Designing a minibinder against a DUF1287 domain-containing protein

The target was a DUF1287 domain-containing protein from the Terrabacteria group.

Target sequence: MPPSPVEQISAEERNKYDHVVIGARGEVQRQVMYDATYRQIDYPNGDVPPEVGACTDVVVRAYRNAGIDLQQLVHEDMQANFQQYPQNWGLNGTDSNIDHRRVPNLVKFFQRHGQTITTSTDEEQLTKWQWGDVVFWRFSNGLDHCGIVSDRTSDDGLPLVIHNAGMAREEDCLNRWEITGHYRYP

Starting binder sequence: SKKEEERYDLYEGIEFLLVILEEELPSEEFEELVQEFKEAKDEDDEPAIKLLKKLKKIVYEVMRK

The two are predicted to dock like this:
């Protein structure tokens, strides 16, 4: 594995973005298996069983390690601004069990409250990719995917990404699929 | 409805695992799973639930290597 600058920082000196990376890497360490099954969970600070998760749960759990509860934030923003959010499911309202676990809702949340950054990975743009950033992709079948930009860098100069596409991995996959979004939050 | 929401998530879960397995399995084996999904779409969710469990096992075996 390439070196990790964040792991050389003491826990007391880490910032929120460092904690996001550490939180996401915890998914890889626990070998979290992909499972997007709908589950009724607590609110706030609800989570699915720790051994499983969807791709969005890597992001949610990463932010939880930084003291940020995306379940609550996304749900409350959707309650107050429901018409701003995607209407892909024909629902009349919000659902705290799943709102934060759907990629289109996370995308809208980060567009509304985060910083929108380049989706280009051209060499001159690579410095804009910082660890702790959230990346979104579209698969060839049209489904959405997401991950956390790592503090580790490949030999080609691209950041690794922590994501779950079957099992949680930290790997050289930034350019594996079409990048549809890149955000920094807060 | 809640039932419609759960079906949506079930089918999306299957589709997600299929896109992952397309790059990991021989084409013939993959196409058999795609056909199984097409046949599992029914008013009864049980065939799709069984397929999802089968796909999770295949992904587990592939990813452990």
């Amino acid at each position: 594995m390439p070196p990790s600058p964040v792991e050389q920082i003491s826990a007391e000196e880490r910032n929120k973005y460092d904690h996001v990376v550490i939180g996401a890497r915890g998914e890889v360490q626990r070998q979290v298996m992909y499972d997007a099954t709908y589950r009724q969970i607590d609110y706030p600070n609800g989570d699915v069983p720790p051994e499983v998760g969807a791709c969005t749960d890597v992001v949610v759990r990463a932010y939880r390690n930084a003291g940020i509860d995306l379940q609550q934030l996304v749900h409350e923003d959707m309650q107050a601004n429901f018409q701003q959010y995607p209407q892909n499911w024909g629902l009349n309202g919000t659902d705290s069990n799943i709102d934060h676990r759907r990629v289109p809702n996370l995308v809208k949340f980060f567009q509304r409250h985060g910083q929108t950054i380049t989706t280009s990975t051209d060499e001159e743009q690579l410095t804009k990719w910082q660890w702790g950033d959230v990346v979104f992709w579209r698969f060839s079948n049209g489904l959405d995917h997401c991950g956390i930009v790592s503090d580790r860098t490949s030999d080609d100069g691209l950041p690794l990404v922590i994501h779950n596409a079957g099992m949680a991995r930290e790997e050289d996959c930034l350019n594996r699929w079409e990048i549809t979004g890149h955000y920094r939050y807060p | 409805s809640k039932k419609e929401e759960e079906r949506y998530d079930l089918y999306e879960g299957i589709e997600f695992l299929l896109v992952i397995l397309e790059e990991e399995l021989p084409s013939e084996e993959f196409e058999e799973l795609v056909q199984e999904f097409k046949e599992a779409k029914d008013e009864d969710d049980e065939p799709a639930i069984k397929l999802l469990k089968k796909l999770k096992k295949i992904v587990y075996e592939v990813m452990r290597k």

All structures and binding effects described here came from computation, not from measurement.

In round 1, the substitution I20L in the binder's first helix moved predicted binding downward relative to the starting design. Isoleucine had rested against target F139 and A165, whereas leucine only grazed target A165 and G166. Binder V19 also lost target N141, although binder M63 gained packing against target R169. Leucine's shape apparently suited this spot less well, and the start remained the parent, the best design so far.

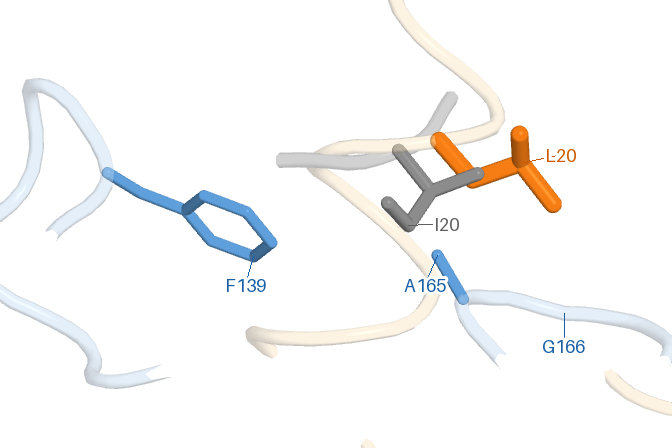
I20L beside target F139, A165 and G166, with the old side chain in gray, the new one in orange and target residues in blue. Throughout, dashed lines are the polar contacts of just the one model drawn; the discussion ignores those that don't recur across predictions.

Introducing F16L in round 2 was predicted to weaken binding greatly. On the same helix, the phenylalanine had lain against target Y34, F139, H145 and A165. Leucine kept the first two and reached target L143, but gave up H145 and A165, and binder V19 again left target N141. Hydrophobicity alone seemed insufficient here, and the substitution was dropped.

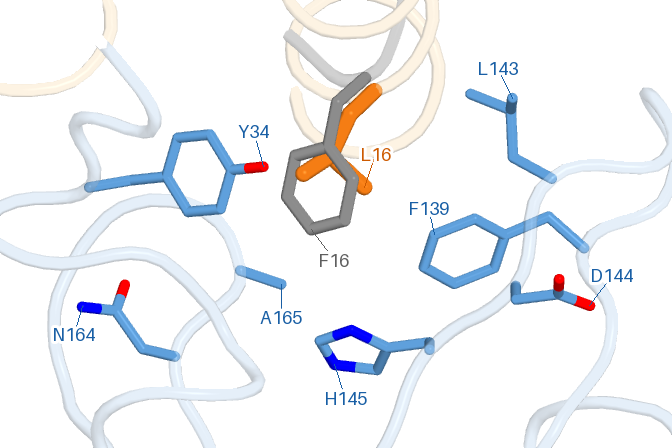
F16L among target Y34, F139, L143, H145 and A165.

Against the parent, E15T in round 3 likely lost on binding. This first-helix glutamate had only skimmed target N141 and L143, and threonine settled against L143, while the contact between binder V19 and target N141 disappeared. The contacts offered no clear explanation, though threonine's modest helix propensity may have contributed. The parent stood.

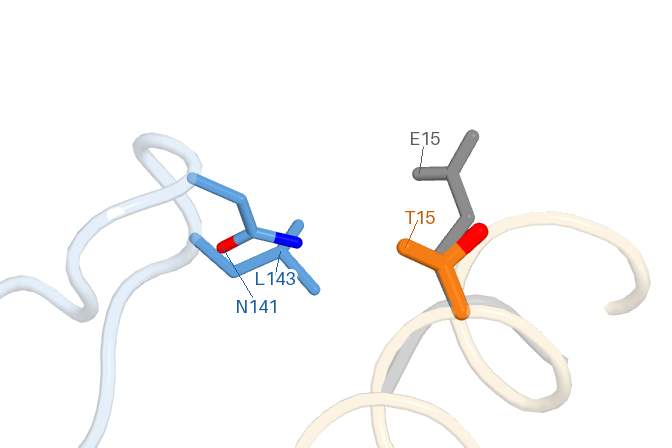
E15T next to target N141 and L143.

For I20G in round 4, the predicted outcome was a gain of affinity. Glycine surrendered the isoleucine's packing and barely reached target A165, but its neighbours gained: binder F16 added target C55 and L143, and binder V19 traded target N141 for W177. Removing the side chain probably let the helix sit better on this largely hydrophobic surface than either isoleucine or leucine allowed. The design became the parent, despite losing a salt bridge between binder D9 and target R102.

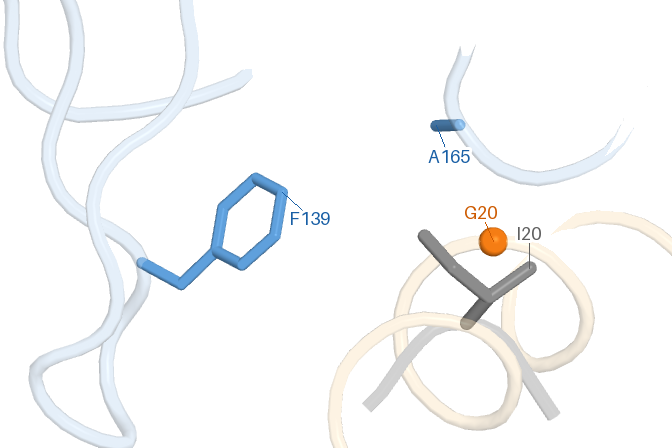
I20G facing target F139 and A165.

Per the model, F16V in round 5 moved binding upward. The ring had touched target Y34, C55, F139, L143, H145 and A165, and valine retained only Y34 and A165, so the extent of contact did not explain the gain. Perhaps a compact side chain suited a closely seated helix. Leucine had been tried with binder I20 still present, so the two replacements were not directly comparable. V16 was carried forward alongside G20.

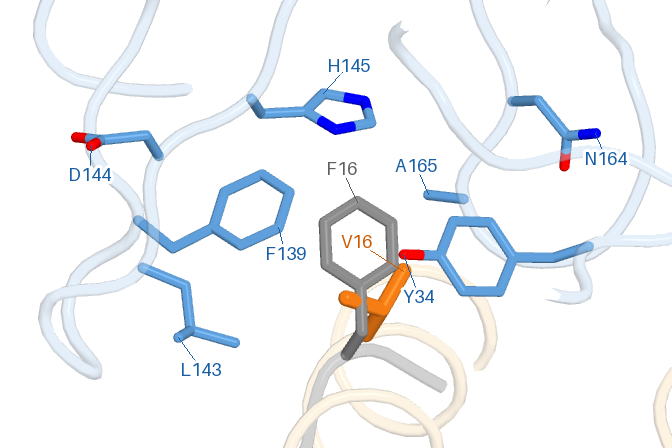
F16V with target Y34, F139, L143, H145 and A165 around it.

With R64T introduced in round 6, binding was expected to stay about the same. In the binder's C-terminal loop, arginine had packed against target M167 and made a backbone hydrogen bond with target Q31. Threonine kept only the packing, and binder M63 lost its backbone hydrogen bond to target R169. Neither bond appeared decisive, and R64 stayed.

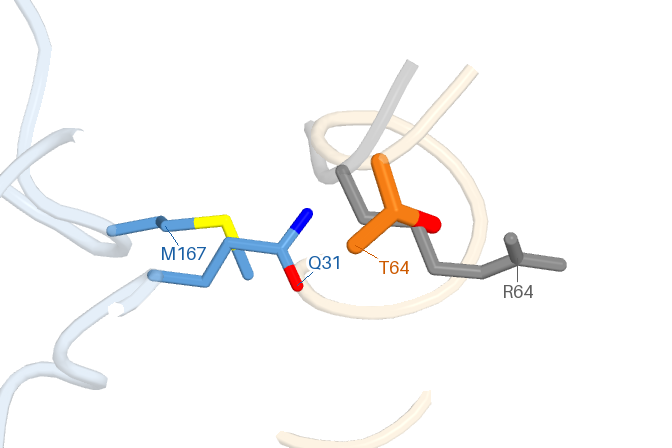
R64T near target Q31 and M167.

K56R, in round 7, likely tied with the parent on binding. From the binder's third helix, lysine and arginine each formed a salt bridge with target D35, which suggested that either positive side chain would serve. The substitution was not adopted in this round.

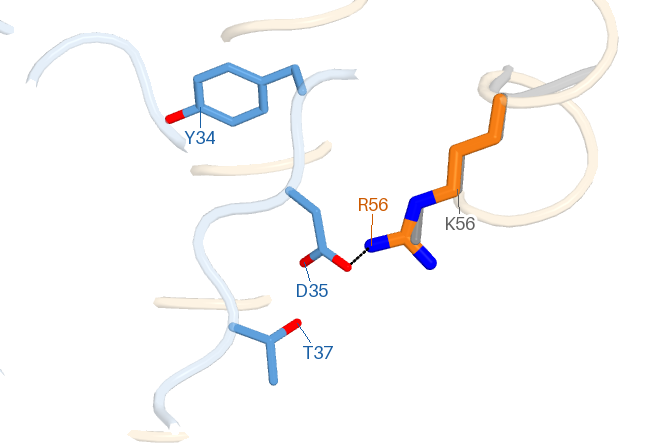
K56R opposite target Y34, D35 and T37.

Round 8 combined D9E/G13Q/K56R, and the predicted outcome was higher affinity. In the first helix, G13 had hardly met target Y34, whereas glutamine lay against target Y34 and A36 and hydrogen-bonded to the A36 backbone. Binder D9 had bonded to the backbone of target Y38, but E9 found no lasting partner, and binder R56 preserved the bridge to target D35. Glutamine filling a gap was a plausible source of the gain, given that K56R alone had been neutral, but no variant isolated it. All three substitutions entered the parent.

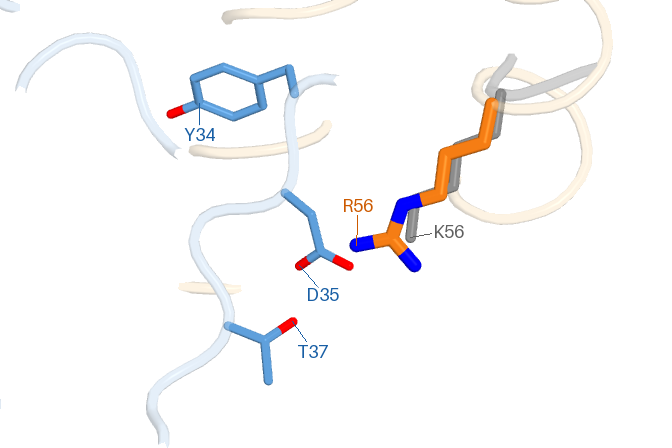
K56R, one of the round's substitutions, with target Y34, D35 and T37.

Modelled binding after R64K in round 9 moved neither up nor down. Lysine leaned on target M167 as arginine had, and a salt bridge appeared between binder E23 and target R176. That added ion pair brought no evident benefit, and the parent was kept.

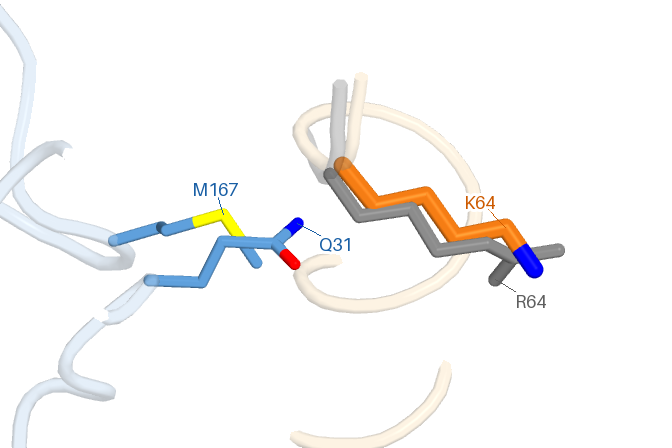
R64K alongside target Q31 and M167.

Introducing E46Q in round 10 was predicted to leave binding much as it was. Neither side chain at this third-helix position held a contact with the target, so removing the charge presumably mattered little to the interface. It was not retained.

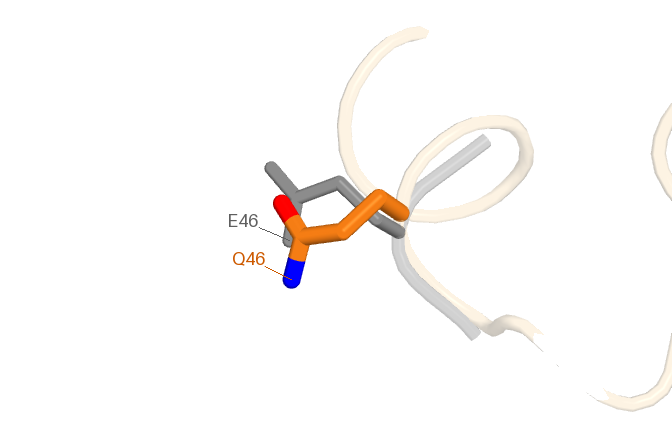
E46Q, with no target residue near enough to be drawn.

Against the parent, E15M in round 11 was a likely tie on binding. The glutamate by now packed against target L143, and methionine covered both L143 and N141. An unbranched side chain seemed acceptable here whether charged or not, but the wider contact earned nothing, and E15 remained.

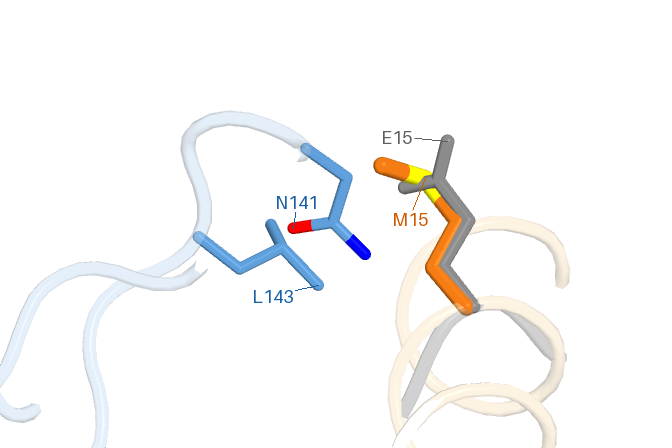
E15M beside target N141 and L143.

For E15M/F30H/R64T in round 12, the prediction was essentially no change in affinity. Binder M15 again added target N141 to the L143 contact, and binder T64 took over the packing on target M167. Position 30, in the binder's second helix, had no steady target partner as phenylalanine or histidine. Combining these substitutions revealed no hidden benefit, and none was kept.

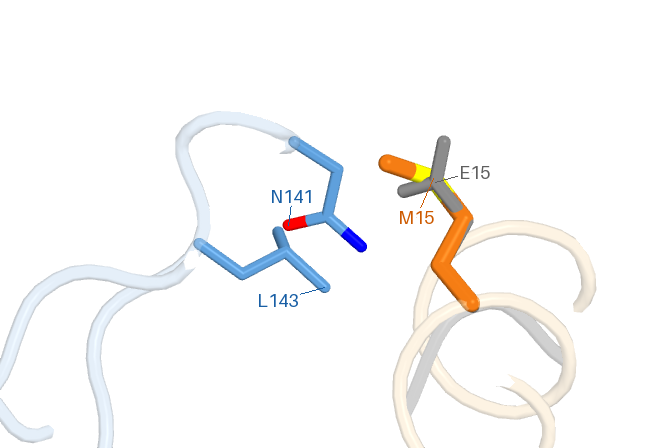
E15M from the combined substitutions, with target N141 and L143.

Per the model, E15I/V16A/R56D in round 13 sent binding sharply downward. Binder D56 lost the salt bridge to target D35 and merely brushed target M33, while binder A16 held target Y34 but no longer reached A165. Binder I15 added target N141 to L143, and binder Q13 and L17 picked up target D35 and G166, respectively, without rescuing the design. An acid replacing the partner of another acid, too little bulk at 16, and a β-branched residue at 15, as with threonine earlier, were all reasonable suspects. Their effects could not be separated, and the set was discarded.

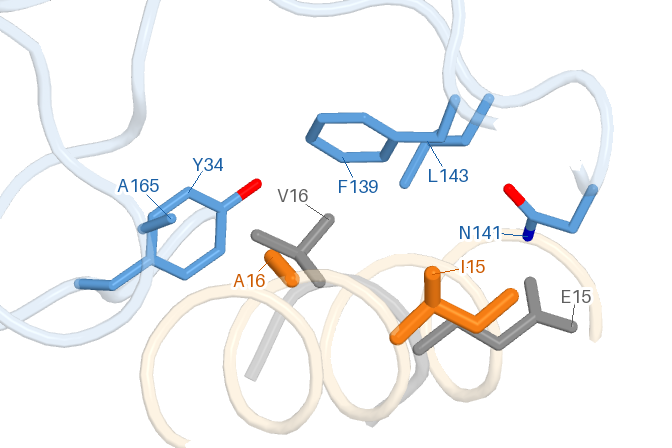
V16A and E15I among target Y34, F139, N141, L143 and A165.

With E9M/E12T/V19A introduced along the first helix in round 14, binding was expected to hold roughly steady. Binder M9 reached target A36 where glutamate had made no contact, T12 kept the packing on target L143, and A19 retained target F139 but lost W177. Elsewhere, binder E15 gained a backbone hydrogen bond with target N141 and binder V16 met target F139, while binder M63 lost its bond to target R169. Gains and losses may have cancelled, and the parent was unchanged.

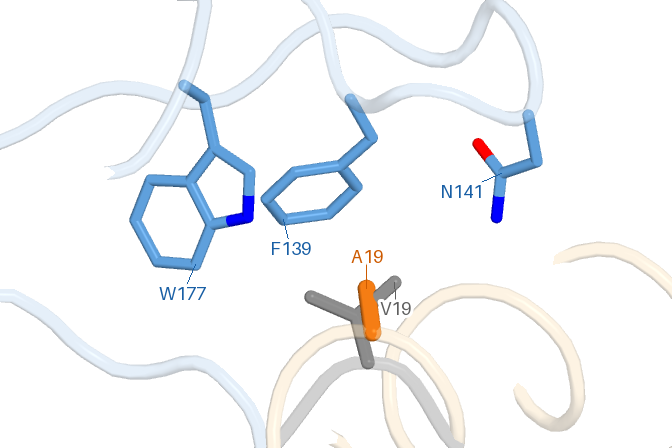
V19A near target F139, N141 and W177.

R64T, tried alone on the current parent in round 15, likely tied on binding again. Threonine rested on target M167 just as arginine did, so this loop contact seemed to need neither length nor charge. Arginine was left in place.

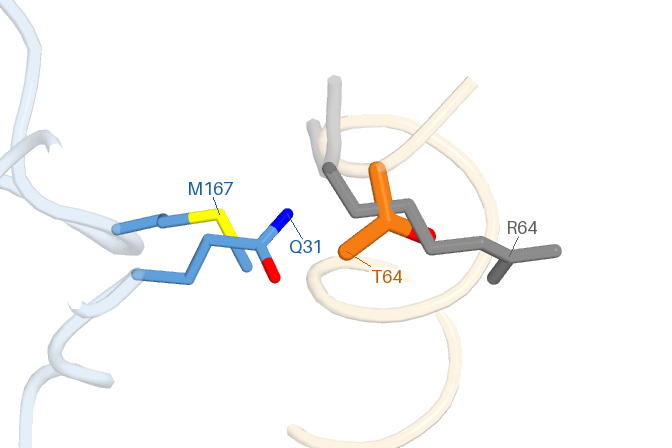
R64T shown with target Q31 and M167.

For D42K in round 16, the computed outcome was no appreciable change in affinity. This binder loop residue made no persistent target contact before or after, which probably explained why even a charge reversal was tolerated. The parent carried on.

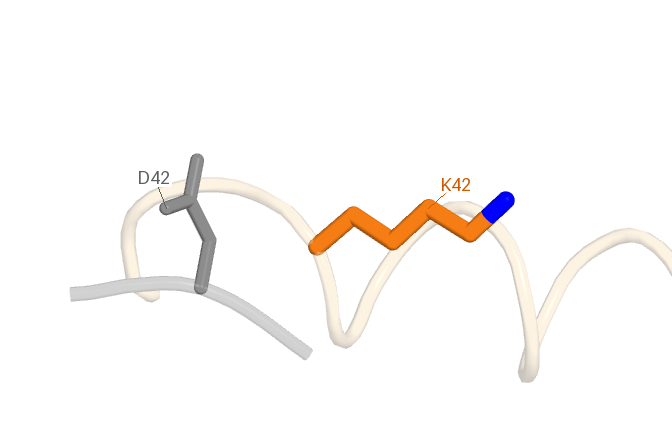
D42K, where no target residue lies close enough to appear.

Modelled binding fell steeply after E9Q/Q13F/G20I in round 17. Binder Q9, unlike the glutamate, engaged the target, packing against Y38 and I98 and bonding to the A36 backbone. Binder F13 covered target Y34, D35 and A36 but lacked glutamine's hydrogen bond, and binder I20 pressed on target A165, which glycine had only grazed. Binder E5, Y8 and V19 gained target L91, W89 and N141, respectively, yet binder E15, V16 and L17 came away from target L143, A165 and Y34. Added bulk at 13 and 20 may have levered the middle of the helix off the surface, although no single substitution could be blamed. The set was rejected.

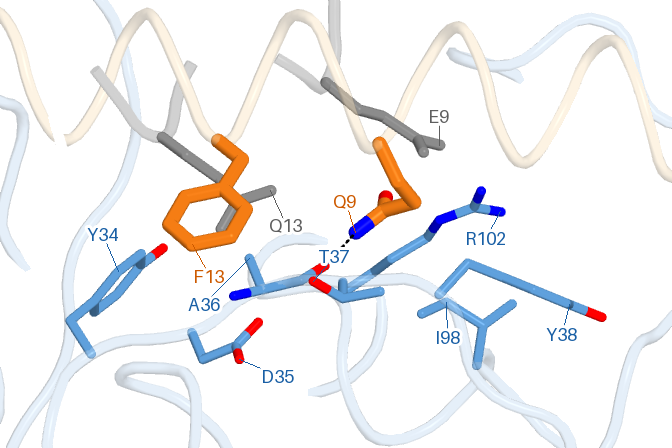
Q13F and E9Q with target Y34, D35, A36, Y38, I98 and R102.

Introducing E5M in round 18 was predicted to leave binding about the same. Near the start of the first helix, glutamate and methionine both made only glancing contact with target W89, so the added hydrophobicity apparently found little to bury against. It was not adopted.

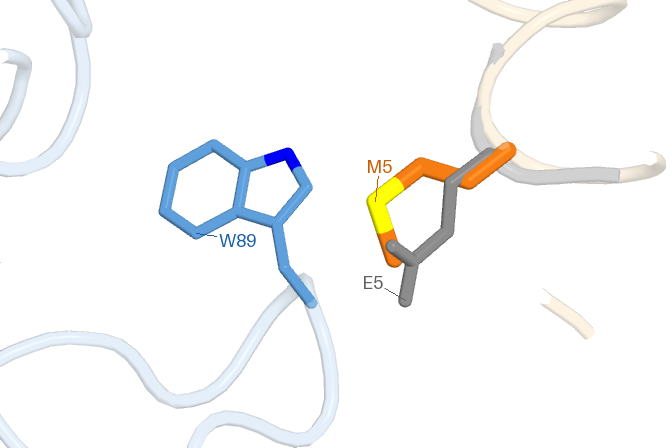
E5M next to target W89.

The best design overall was the parent established in round 8, carrying D9E/G13Q/F16V/I20G/K56R. It was predicted to bind far better than the start, and its interface was modelled with confidence.

Final binder sequence: SKKEEERYELYEQIEVLLVGLEEELPSEEFEELVQEFKEAKDEDDEPAIKLLKKLRKIVYEVMRK

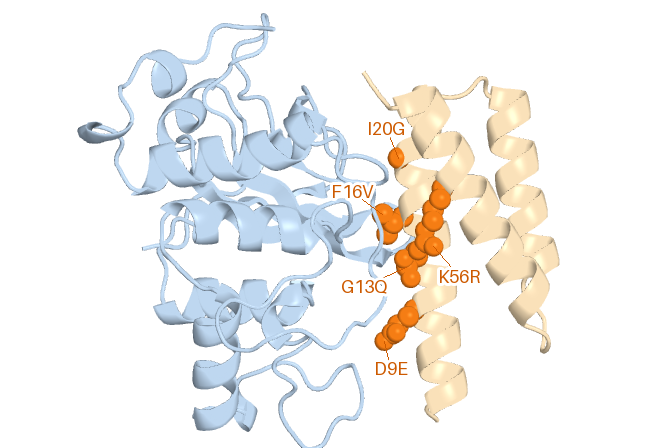
The whole final complex, with the target in pale blue, the binder in pale orange and side chains that differ from the start as orange spheres.

Taken together, the predictions favored a first helix with compact side chains facing target Y34, F139 and A165. Glycine did best at binder position 20, and with it in place valine bettered phenylalanine at 16. Glutamine at 13, adopted as part of a group, offered both packing and a hydrogen bond to the backbone of target A36. Around these, binder L17 lay on target Y34, binder V19 on target F139 and W177, and binder E12 and E15 on target L143, while binder E24 paired with target R169. On the third helix, the favored designs kept lysine or arginine at 56 opposite target D35, with hydrophobic binder V59, Y60 and M63 covering target M33, G166 and M167.

The predictions argued against leucine or isoleucine at binder position 20, and against leucine at 16 or threonine at 15, at least in the starting background. Alanine at 16, isoleucine at 15, aspartate at 56 and phenylalanine at 13 were suspect too, though each appeared only in combination. Substitutions at binder positions 5, 30, 42, 46 and 64 made little difference, and predicted binding seemed to depend more on how well the first helix fitted than on adding contacts at the edges.